Researcher: The target is the probable transcriptional regulatory protein silR from Pseudomonadota: MKTLTSGEIAKYCDVNLRTVIRWIDSGRLKGYKLPGGGNNRVKEEDFLAFLQDNELPIPADFQSKETRVLIVDDELQVAKAISRVTTRAGFKSVIATDPFMAGALLTSFKPQLMTLDLSMPGVNGYDIVKFARHDYDDKSLKILIISALGEEQRQQALDLGADMSLPKPFSNKELLNTIESLLVK

The starting antibody Fv is: VH: EVQLVQSGAEVKKPGDSLKISCKGSGYNFINHWIGWVRQKPGKGLEWMGIINPYKGSTRYSPSSLGQVSISVDKSISTAYLQWSSLKASDTAMYYCARNKHPGFLGGGDGGFGYWGQGTLVTVSS VL: QSVLTQPPSVSAAPGQKVTISCSGSNSNIGKYDVSWYQQLPETAPKLLIYENDLRASGIPDRFSGSKSGTSATLGITGLQTGDEADYYCGTAESSKSVGVFGTGTKVTVL

The predicted pose of the binder on its target:
Amino acid sequence: MKTLTSGEIAKYCDVNLRTVIRWIDSGRLKGYKLPGGGNNRVKEEDFLAFLQDNELPIPADFQSKETRVLIVDDELQVAKAISRVTTRAGFKSVIATDPFMAGALLTSFKPQLMTLDLSMPGVNGYDIVKFARHDYDDKSLKILIISALGEEQRQQALDLGADMSLPKPFSNKELLNTIESLLVK
Amino acid sequence: EVQLVQSGAEVKKPGDSLKISCKGSGYNFINHWIGWVRQKPGKGLEWMGIINPYKGSTRYSPSSLGQVSISVDKSISTAYLQWSSLKASDTAMYYCARNKHPGFLGGGDGGFGYWGQGTLVTVSS
Amino acid sequence: QSVLTQPPSVSAAPGQKVTISCSGSNSNIGKYDVSWYQQLPETAPKLLIYENDLRASGIPDRFSGSKSGTSATLGITGLQTGDEADYYCGTAESSKSVGVFGTGTKVTVL
């Protein structure tokens, strides 16, 4: 079982060590003392729960090194640009340029995140969102809409169950920040 | 270094809509809540509301609830304060401010550590 | 609606000490930490004190904060002409998601 010191938590949260000690003393952050030691310890799972309870993102050090991203976009150059960002961030990524490949990869690759273009030719991107939420059995899948369509169309995908949207064009920084916020739940 | 840069001064009439902005830089935008603080001419600071850029969660003071809308665009690290119909009583300096600590740790834990330069909104009949 | 009450003004000669009170209730100061802000003329507020008594970065040690029960106090020793400003306390209200500021205190250096 992996544990963190108050000092490590202070560094992750960018706060004074005293602040972390006060979180533990008040019960806002669950901690304990080692036998014979005066130092506080916090179980990794309790720290991650604290981050979620306070709507904080999960630091990269605690994200799975095998976190899998499915990139669905018929424009191969756009899909490759997204893949470079996700690969640089330490994720495993695969590209699907059509909906049948996307459907197959949802079941075989079992991603934690799918990026989805709404404007693929001959395909209703909203149907892919519906499939992911109704027929695919992993409700924890995060769906990021990446589309040149207007805000109303992106909002419709959110109403159907997508988690966030990002308009095209986007910077690498904007994409990475959005992905990281999604993957920490 | 952390910076909050606000949009420029506005001169409006009652009934106009308005959306003012606050762009954050020098930190990971989604890590910290952004708040809005109003200061009417010759008056003190008034806490209006706060938003979590990570999840989009908002909280409003009783006097601000239903009167303004707080939003973010994470893709450009920008928070917004928006009115659908301004009143003369909305004439004030508006500050955005970032919590000192990450996440929502309450107005008491770290307070507002960083402030924008302010946006003067003048609403004249 | 909760109000954090501060004296409207305080004044002292250079080098003297002033204290500024911030009176609240069990639903705010009694439950949550207090922060203090300085607002120099024609400028945005600046954080002075957070977590009741911790100085923000770059704040000289002649500024101090304390909290007792439902009240908080800002102390300024060695008063200087550059300290002439408005000072506000701030804290959370019974809902952790809602903040409140004090009524403000003008410090005048005589």
């Amino acid at each position: 079982m992996k544990t963190l010191t108050s000092g490590e938590i202070a560094k992750y949260c960018d706060v004074n060590l005293r602040t972390v000690i006060r979180w533990i003393d008040s019960g806002r952050l669950k901690g304990y003392k080692l036998p014979g030691g005066g130092n506080n310890r916090v179980k990794e799972e309790d720290f991650l729960a604290f981050l979620q309870d306070n709507e904080l993102p999960i630091p990269a050090d605690f994200q799975s090194k095998e976190t899998r991203v499915l990139i669905v976009d018929d424009e191969l150059q756009v899909a490759k640009a997204i893949s470079r960002v996700t690969t640089r961030a330490g994720f495993k990524s695969v590209i699907a340029t059509d909906p049948f490949m996307a459907g197959a990869l949802l079941t075989s690759f079992k991603p934690q995140l799918m990026t989805l273009d709404l404007s693929m030719p001959g395909v209703n991107g909203y149907d892919i969102v519906k499939f992911a939420r109704h027929d695919y059995d992993d409700k924890s899948l995060k769906i990021l809409i990446i589309s040149a369509l207007g805000e109303e169309q992106r909002q419709q995908a959110l109403d159907l169950g997508a988690d966030m949207s990002l308009p095209k064009p986007f910077s690498n920084k904007e994409l990475l920040n959005t992905i990281e916020s999604l993957l920490v739940k | 270094e952390v910076q909050l840069v606000q949009s420029g001064a506005e001169v409006k009439k009652p009934g106009d809509s308005l959306k003012i902005s606050c762009k954050g830089s020098g930190y990971n935008f989604i890590n910290h809540w952004i708040g809005w603080v109003r200061q009417k001419p010759g008056k003190g600071l008034e806490w209006m509301g706060i938003i979590n850029p990570y999840k989009g969660s908002t909280r409003y003071s009783p006097s601000s609830l239903g009167q303004v809308s707080i939003s973010v665009d994470k893709s450009i690290s920008t928070a917004y304060l928006q009115w659908s119909s301004l009143k003369a009583s909305d004439t004030a300096m508006y500050y955005c401010a970032r919590n000192k600590h990450p996440g929502f740790l309450g107005g008491g834990d770290g307070g507002f550590g960083y402030w924008g330069q302010g946006t003067l909104v003048t609403v004249s009949s | 609606q909760s109000v954090l009450t501060q004296p409207p003004s305080v004044s002292a000669a250079p080098g003297q000490k002033v204290t500024i009170s911030c009176s609240g209730s069990n639903s705010n100061i009694g439950k949550y930490d207090v922060s203090w802000y300085q607002q120099l003329p024609e400028t945005a507020p600046k954080l002075l004190i957070y977590e009741n008594d911790l100085r923000a970065s770059g704040i000289p040690d002649r500024f101090s904060g304390s909290k007792s029960g439902t009240s908080a106090t800002l102390g300024i020793t060695g008063l200087q002409t550059g300290d002439e400003a408005d000072y506000y306390c701030g804290t959370a209200e019974s809902s952790k998601s809602v903040g409140v500021f004090g009524t403000g205190t003008k410090v005048t250096v005589l």

Which site are we discussing?

Modeller: It includes target residues C13, R18, T19, R22, W23, F50 and Q52 to N54 in helices, and D14 to N16, R28 and E55 to P57 in loops. Target residues have no prefix, while H: and L: mark the binder's heavy and light chains. Numbering is sequential along each chain, not an antibody scheme. All structures and binding outcomes here are computed, not measured. The starting design, our first incumbent, cannot be placed reliably on the target.

Researcher: What does H:H101L/L:E51L do, in CDR-H3 and CDR-L2?

Modeller: Predicted affinity stays about the same. Leucines replace a polar ring and an acid, but the binder has no dependable placement before or after, so there are no contacts to compare.

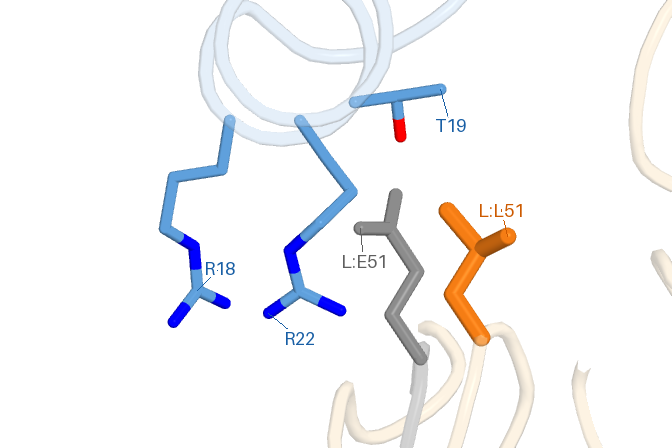
L:E51L near target R18, T19 and R22, with the old side chain gray, the new one orange and target residues blue. The close-ups each come from a single predicted structure, whose polar contacts are dashed; the text goes by what most predictions agree on, which may be fewer bonds.

Researcher: And H:K55V, in CDR-H2?

Modeller: There is no real change in predicted affinity. Trading a long, positive side chain for a short, branched one leaves the binding mode unresolved.

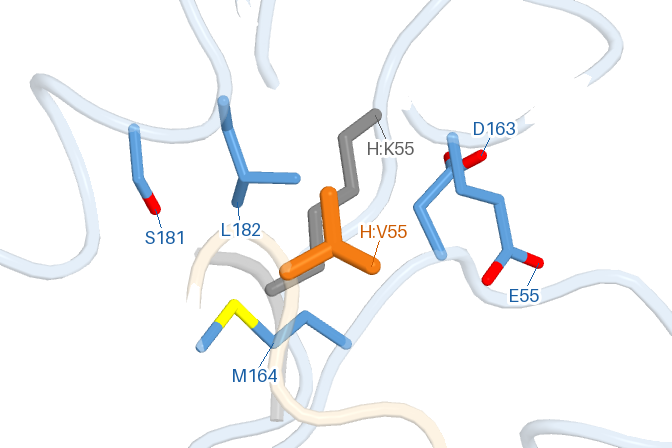
H:K55V, with the old binder laid onto the new pose, near target E55, D163, M164, S181 and L182.

Researcher: What about H:L105E/L:D33E, in CDR-H3 and CDR-L1?

Modeller: Predicted affinity holds roughly level. One edit adds a negative charge and the other lengthens an existing acid, and the Fv still finds no clear position.

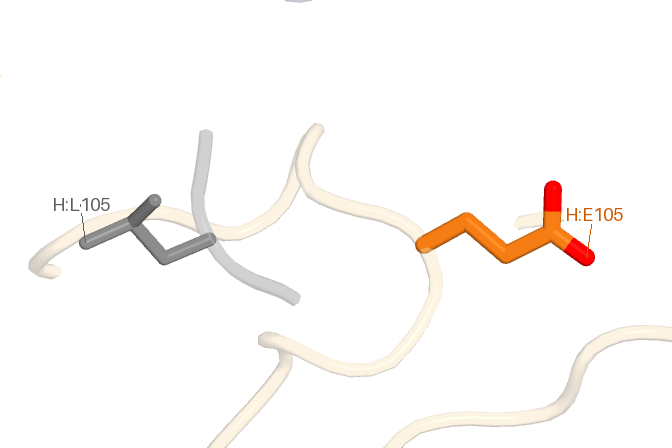
H:L105E, with the old binder laid onto the new pose and no target residue close enough to draw.

Researcher: How does L:L54F fare, in CDR-L2?

Modeller: It leaves predicted affinity essentially unchanged. Phenylalanine offers a broader hydrophobic face than leucine, but neither has an identifiable partner while the pose is uncertain.

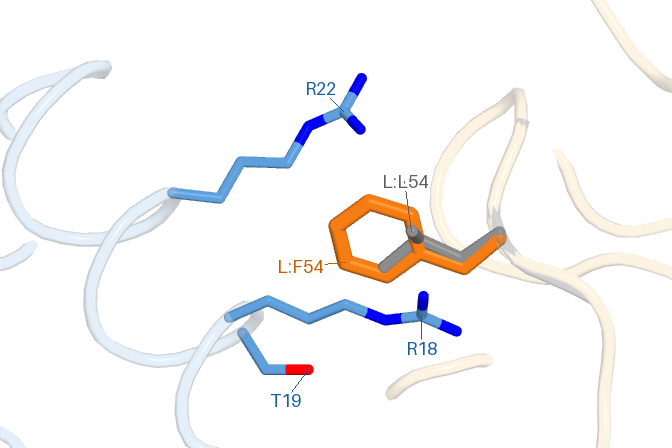
L:L54F, with the old binder laid onto the new pose, near target R18, T19 and R22.

Researcher: And H:K55Q/L:D53P, in CDR-H2 and CDR-L2?

Modeller: Predicted affinity decreases. Both edits remove a charge, and proline also restricts the backbone. Neither design docks convincingly, so contacts cannot explain the loss. The starting design remains the incumbent.

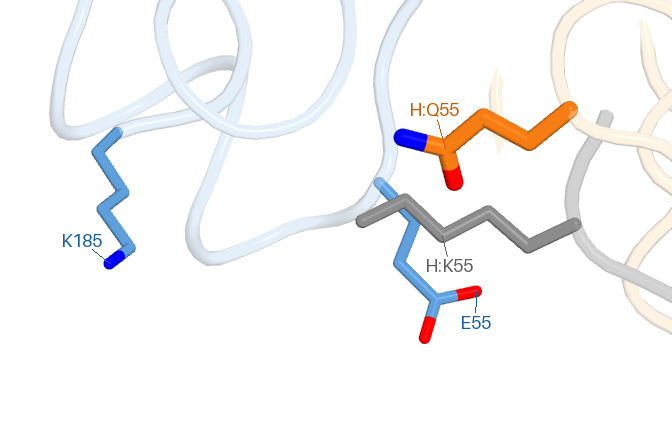
H:K55Q near target E55 and K185.

Researcher: What happens with H:H32R/H:G106D, in CDR-H1 and CDR-H3?

Modeller: Predicted affinity increases, and a well-defined pose appears where there was none. H:R32 hydrogen bonds to the backbone of target C13 and D14, while the backbone of H:D106 hydrogen bonds to R28. Arginine's reach and hydrogen bond donors plausibly suit exposed backbone carbonyls, and aspartate brings negative charge near R28. The edits come together, so they share the credit. This variant becomes the incumbent.

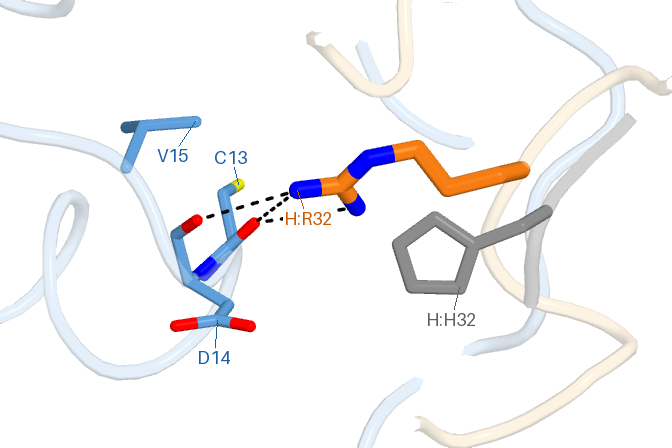
H:H32R near target C13, D14 and V15.

Researcher: On that background, what does H:P102M do in CDR-H3?

Modeller: It decreases predicted affinity. The proline nestles against target C13, W23 and L56, whereas methionine keeps C13 and L56 but loses W23. Elsewhere, salt bridges form from H:D106 to R28 and from L:D53 to R18, but L:D33 loses its bridge to R28, H:W33 leaves E55 and L:L54 leaves R22. The compact ring probably fits this hydrophobic patch, and holds the loop, better than a flexible chain.

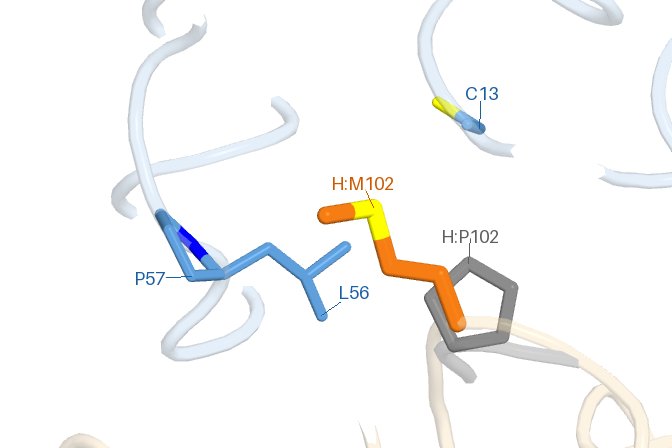
H:P102M, with the old binder laid onto the new pose, near target C13, L56 and P57.

Researcher: And H:N52Y, in CDR-H2?

Modeller: Predicted affinity decreases sharply. The asparagine hydrogen bonds to the backbone of target E55, and with tyrosine the binder no longer has a reliable placement. A bulky ring probably cannot fit where a small amide approaches the main chain so closely.

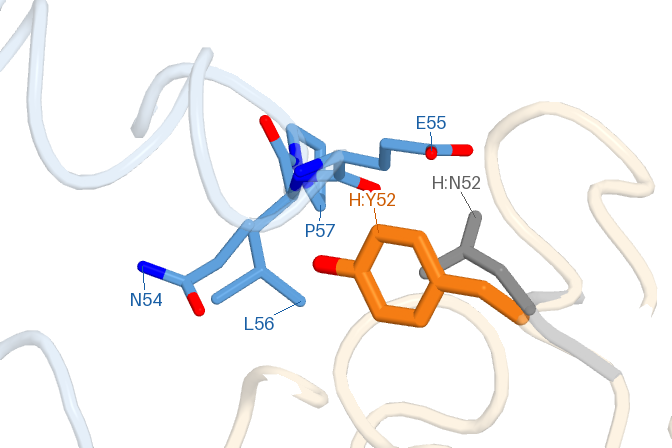
H:N52Y, with the variant laid onto the earlier design's pose, near target N54, E55, L56 and P57.

Researcher: What about H:R32W, in CDR-H1?

Modeller: Here predicted affinity decreases. Arginine's bonds to the C13 and D14 backbone give way to an uncertain pose. Tryptophan, like the original histidine, is a ring without arginine's flexible reach, which suggests that this spot favors a long hydrogen bond donor.

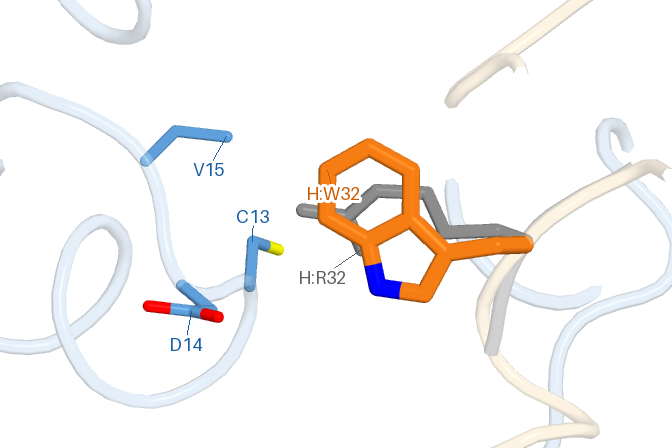
H:R32W, with the variant laid onto the earlier design's pose, near target C13, D14 and V15.

Researcher: What does L:L54F do on the present incumbent?

Modeller: Predicted affinity is again about the same. Leucine rests against target R22, and phenylalanine lies against both R18 and R22. An aromatic face can sit well on arginine side chains, but the added contact brings no clear benefit, so leucine stays.

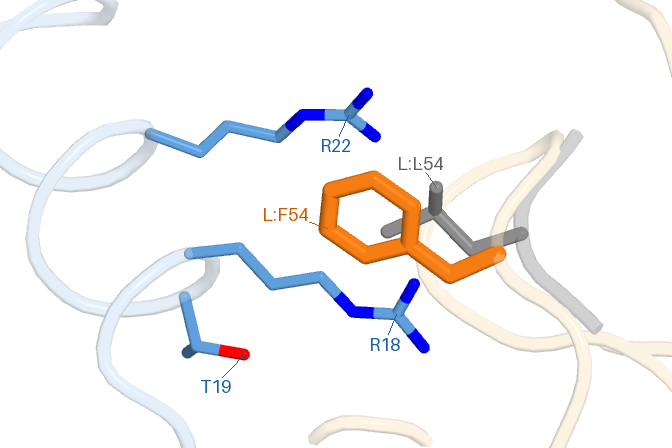
L:L54F near target R18, T19 and R22.

Researcher: And H:S57E/H:P102S, in CDR-H2 and CDR-H3?

Modeller: There is a large decrease in predicted affinity. In the incumbent, H:S57 hydrogen bonds to target E55 and H:P102 sits against C13, W23 and L56, while the variant cannot be placed with confidence. Glutamate may repel E55, and serine gives up proline's rigidity and nonpolar surface. Either edit, or both, could be responsible.

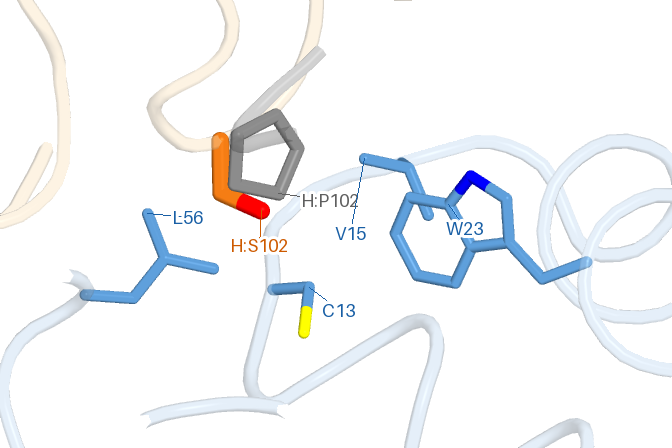
H:P102S near target C13, V15, W23 and L56.

Researcher: How does H:G108S fare, in CDR-H3?

Modeller: Predicted affinity hardly moves. Glycine only grazes target W23 and R28, while serine hydrogen bonds to R28. H:D106 swaps its backbone bond to R28 for a salt bridge, but H:W33 loses contact with E55 and L:E51 loses its backbone bond to R22. The gains and losses seem to cancel, and the incumbent stands.

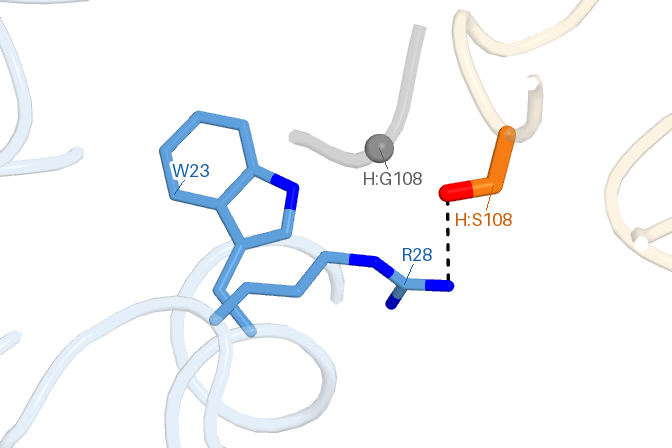
H:G108S near target W23 and R28.

Researcher: What about H:N52Y/L:E51M, in CDR-H2 and CDR-L2?

Modeller: Predicted affinity decreases steeply. The incumbent's H:N52 bonds to the E55 backbone, and its L:E51 lies against R22, making a salt bridge and a backbone hydrogen bond. The variant has no trustworthy pose. Methionine cannot form that bridge, but H:N52Y alone already causes a large loss, so the cost of L:E51M is unknown.

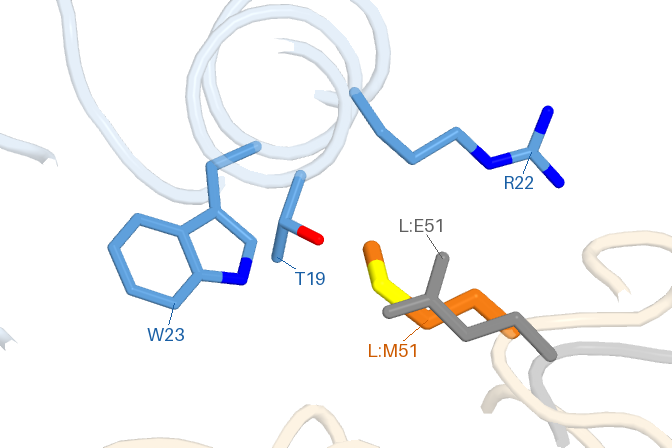
L:E51M near target T19, R22 and W23.

Researcher: And H:H101N, in CDR-H3?

Modeller: Predicted affinity increases greatly. Histidine contacts target V15 and T19, while the smaller asparagine touches only V15. Meanwhile, L:D33 moves its salt bridge from R28 to R22, and L:E51 gains a bridge to R18 and shifts its backbone bond from R22 to R18. H:W33 loses its contact with E55. Removing bulk near T19 may let the light chain's acids settle more favorably against these arginines. This variant is the new incumbent.

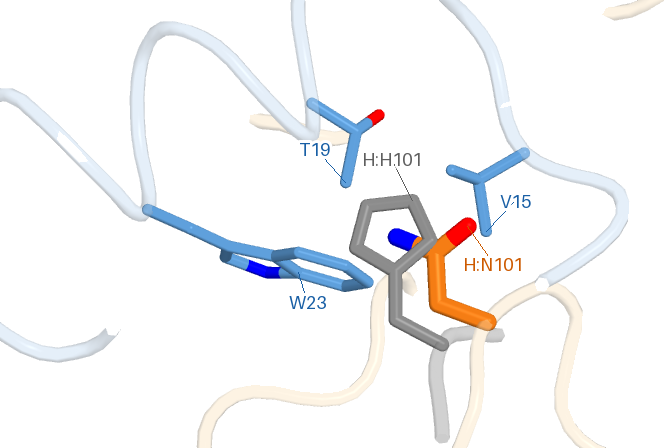
H:H101N near target V15, T19 and W23.

Researcher: What does H:L105R/H:G110V do, with both edits in CDR-H3?

Modeller: Predicted affinity increases. The leucine has no lasting contact with the target, but arginine lies along E55, forms a salt bridge with it and hydrogen bonds to the D53 backbone. Its own backbone also bonds to N54. A long, positive side chain suits this acidic stretch. Position H:110 makes no persistent contact as glycine or valine, though valine could affect the loop's shape, so the gain belongs to the pair. Both edits are kept.

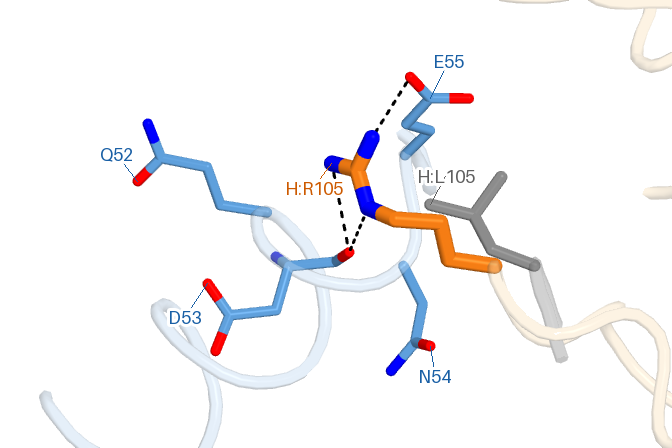
H:L105R near target Q52, D53, N54 and E55.

Researcher: Which design is best overall?

Modeller: That variant, carrying H:H32R/H:H101N/H:L105R/H:G106D/H:G110V. Its predicted affinity is far above that of the start, and its modelled interface is well defined. Its sequence is: VH: EVQLVQSGAEVKKPGDSLKISCKGSGYNFINRWIGWVRQKPGKGLEWMGIINPYKGSTRYSPSSLGQVSISVDKSISTAYLQWSSLKASDTAMYYCARNKNPGFRDGGDVGFGYWGQGTLVTVSS VL: QSVLTQPPSVSAAPGQKVTISCSGSNSNIGKYDVSWYQQLPETAPKLLIYENDLRASGIPDRFSGSKSGTSATLGITGLQTGDEADYYCGTAESSKSVGVFGTGTKVTVL

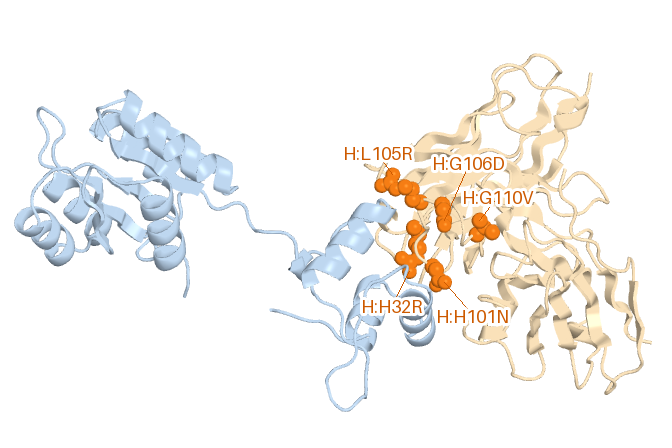
The whole final complex, with the target pale blue, the binder pale orange and side chains that differ from the start as orange spheres.

Researcher: So what does this target want from a binder?

Modeller: The predictions favor matching charges around a hydrophobic patch. Acids meet the target's arginines: L:E51 and L:D53 at R18, L:E51 and L:D33 at R22, and H:D106 at R28. Arginines at H:32 and H:105 reach the C13 and D14 backbone and the D53 to E55 stretch, respectively. Small polar residues at H:52 and H:57 hydrogen bond to E55.

For the nonpolar surface, the modelled interface uses compact H:P102 against V15, W23 and L56, aromatic H:F104 against W23, R28 and F50, and H:I30 and H:Y54 beside P57. Those last three positions are untested by edits. At H:101, the predictions favor asparagine over the bulkier histidine.

They argue against tyrosine at H:52, tryptophan at H:32 and replacing the proline at H:102, and less certainly against an acid at H:57. An extra local contact, as with L:L54F or H:G108S, need not raise predicted affinity, so each edit is best judged across the whole interface.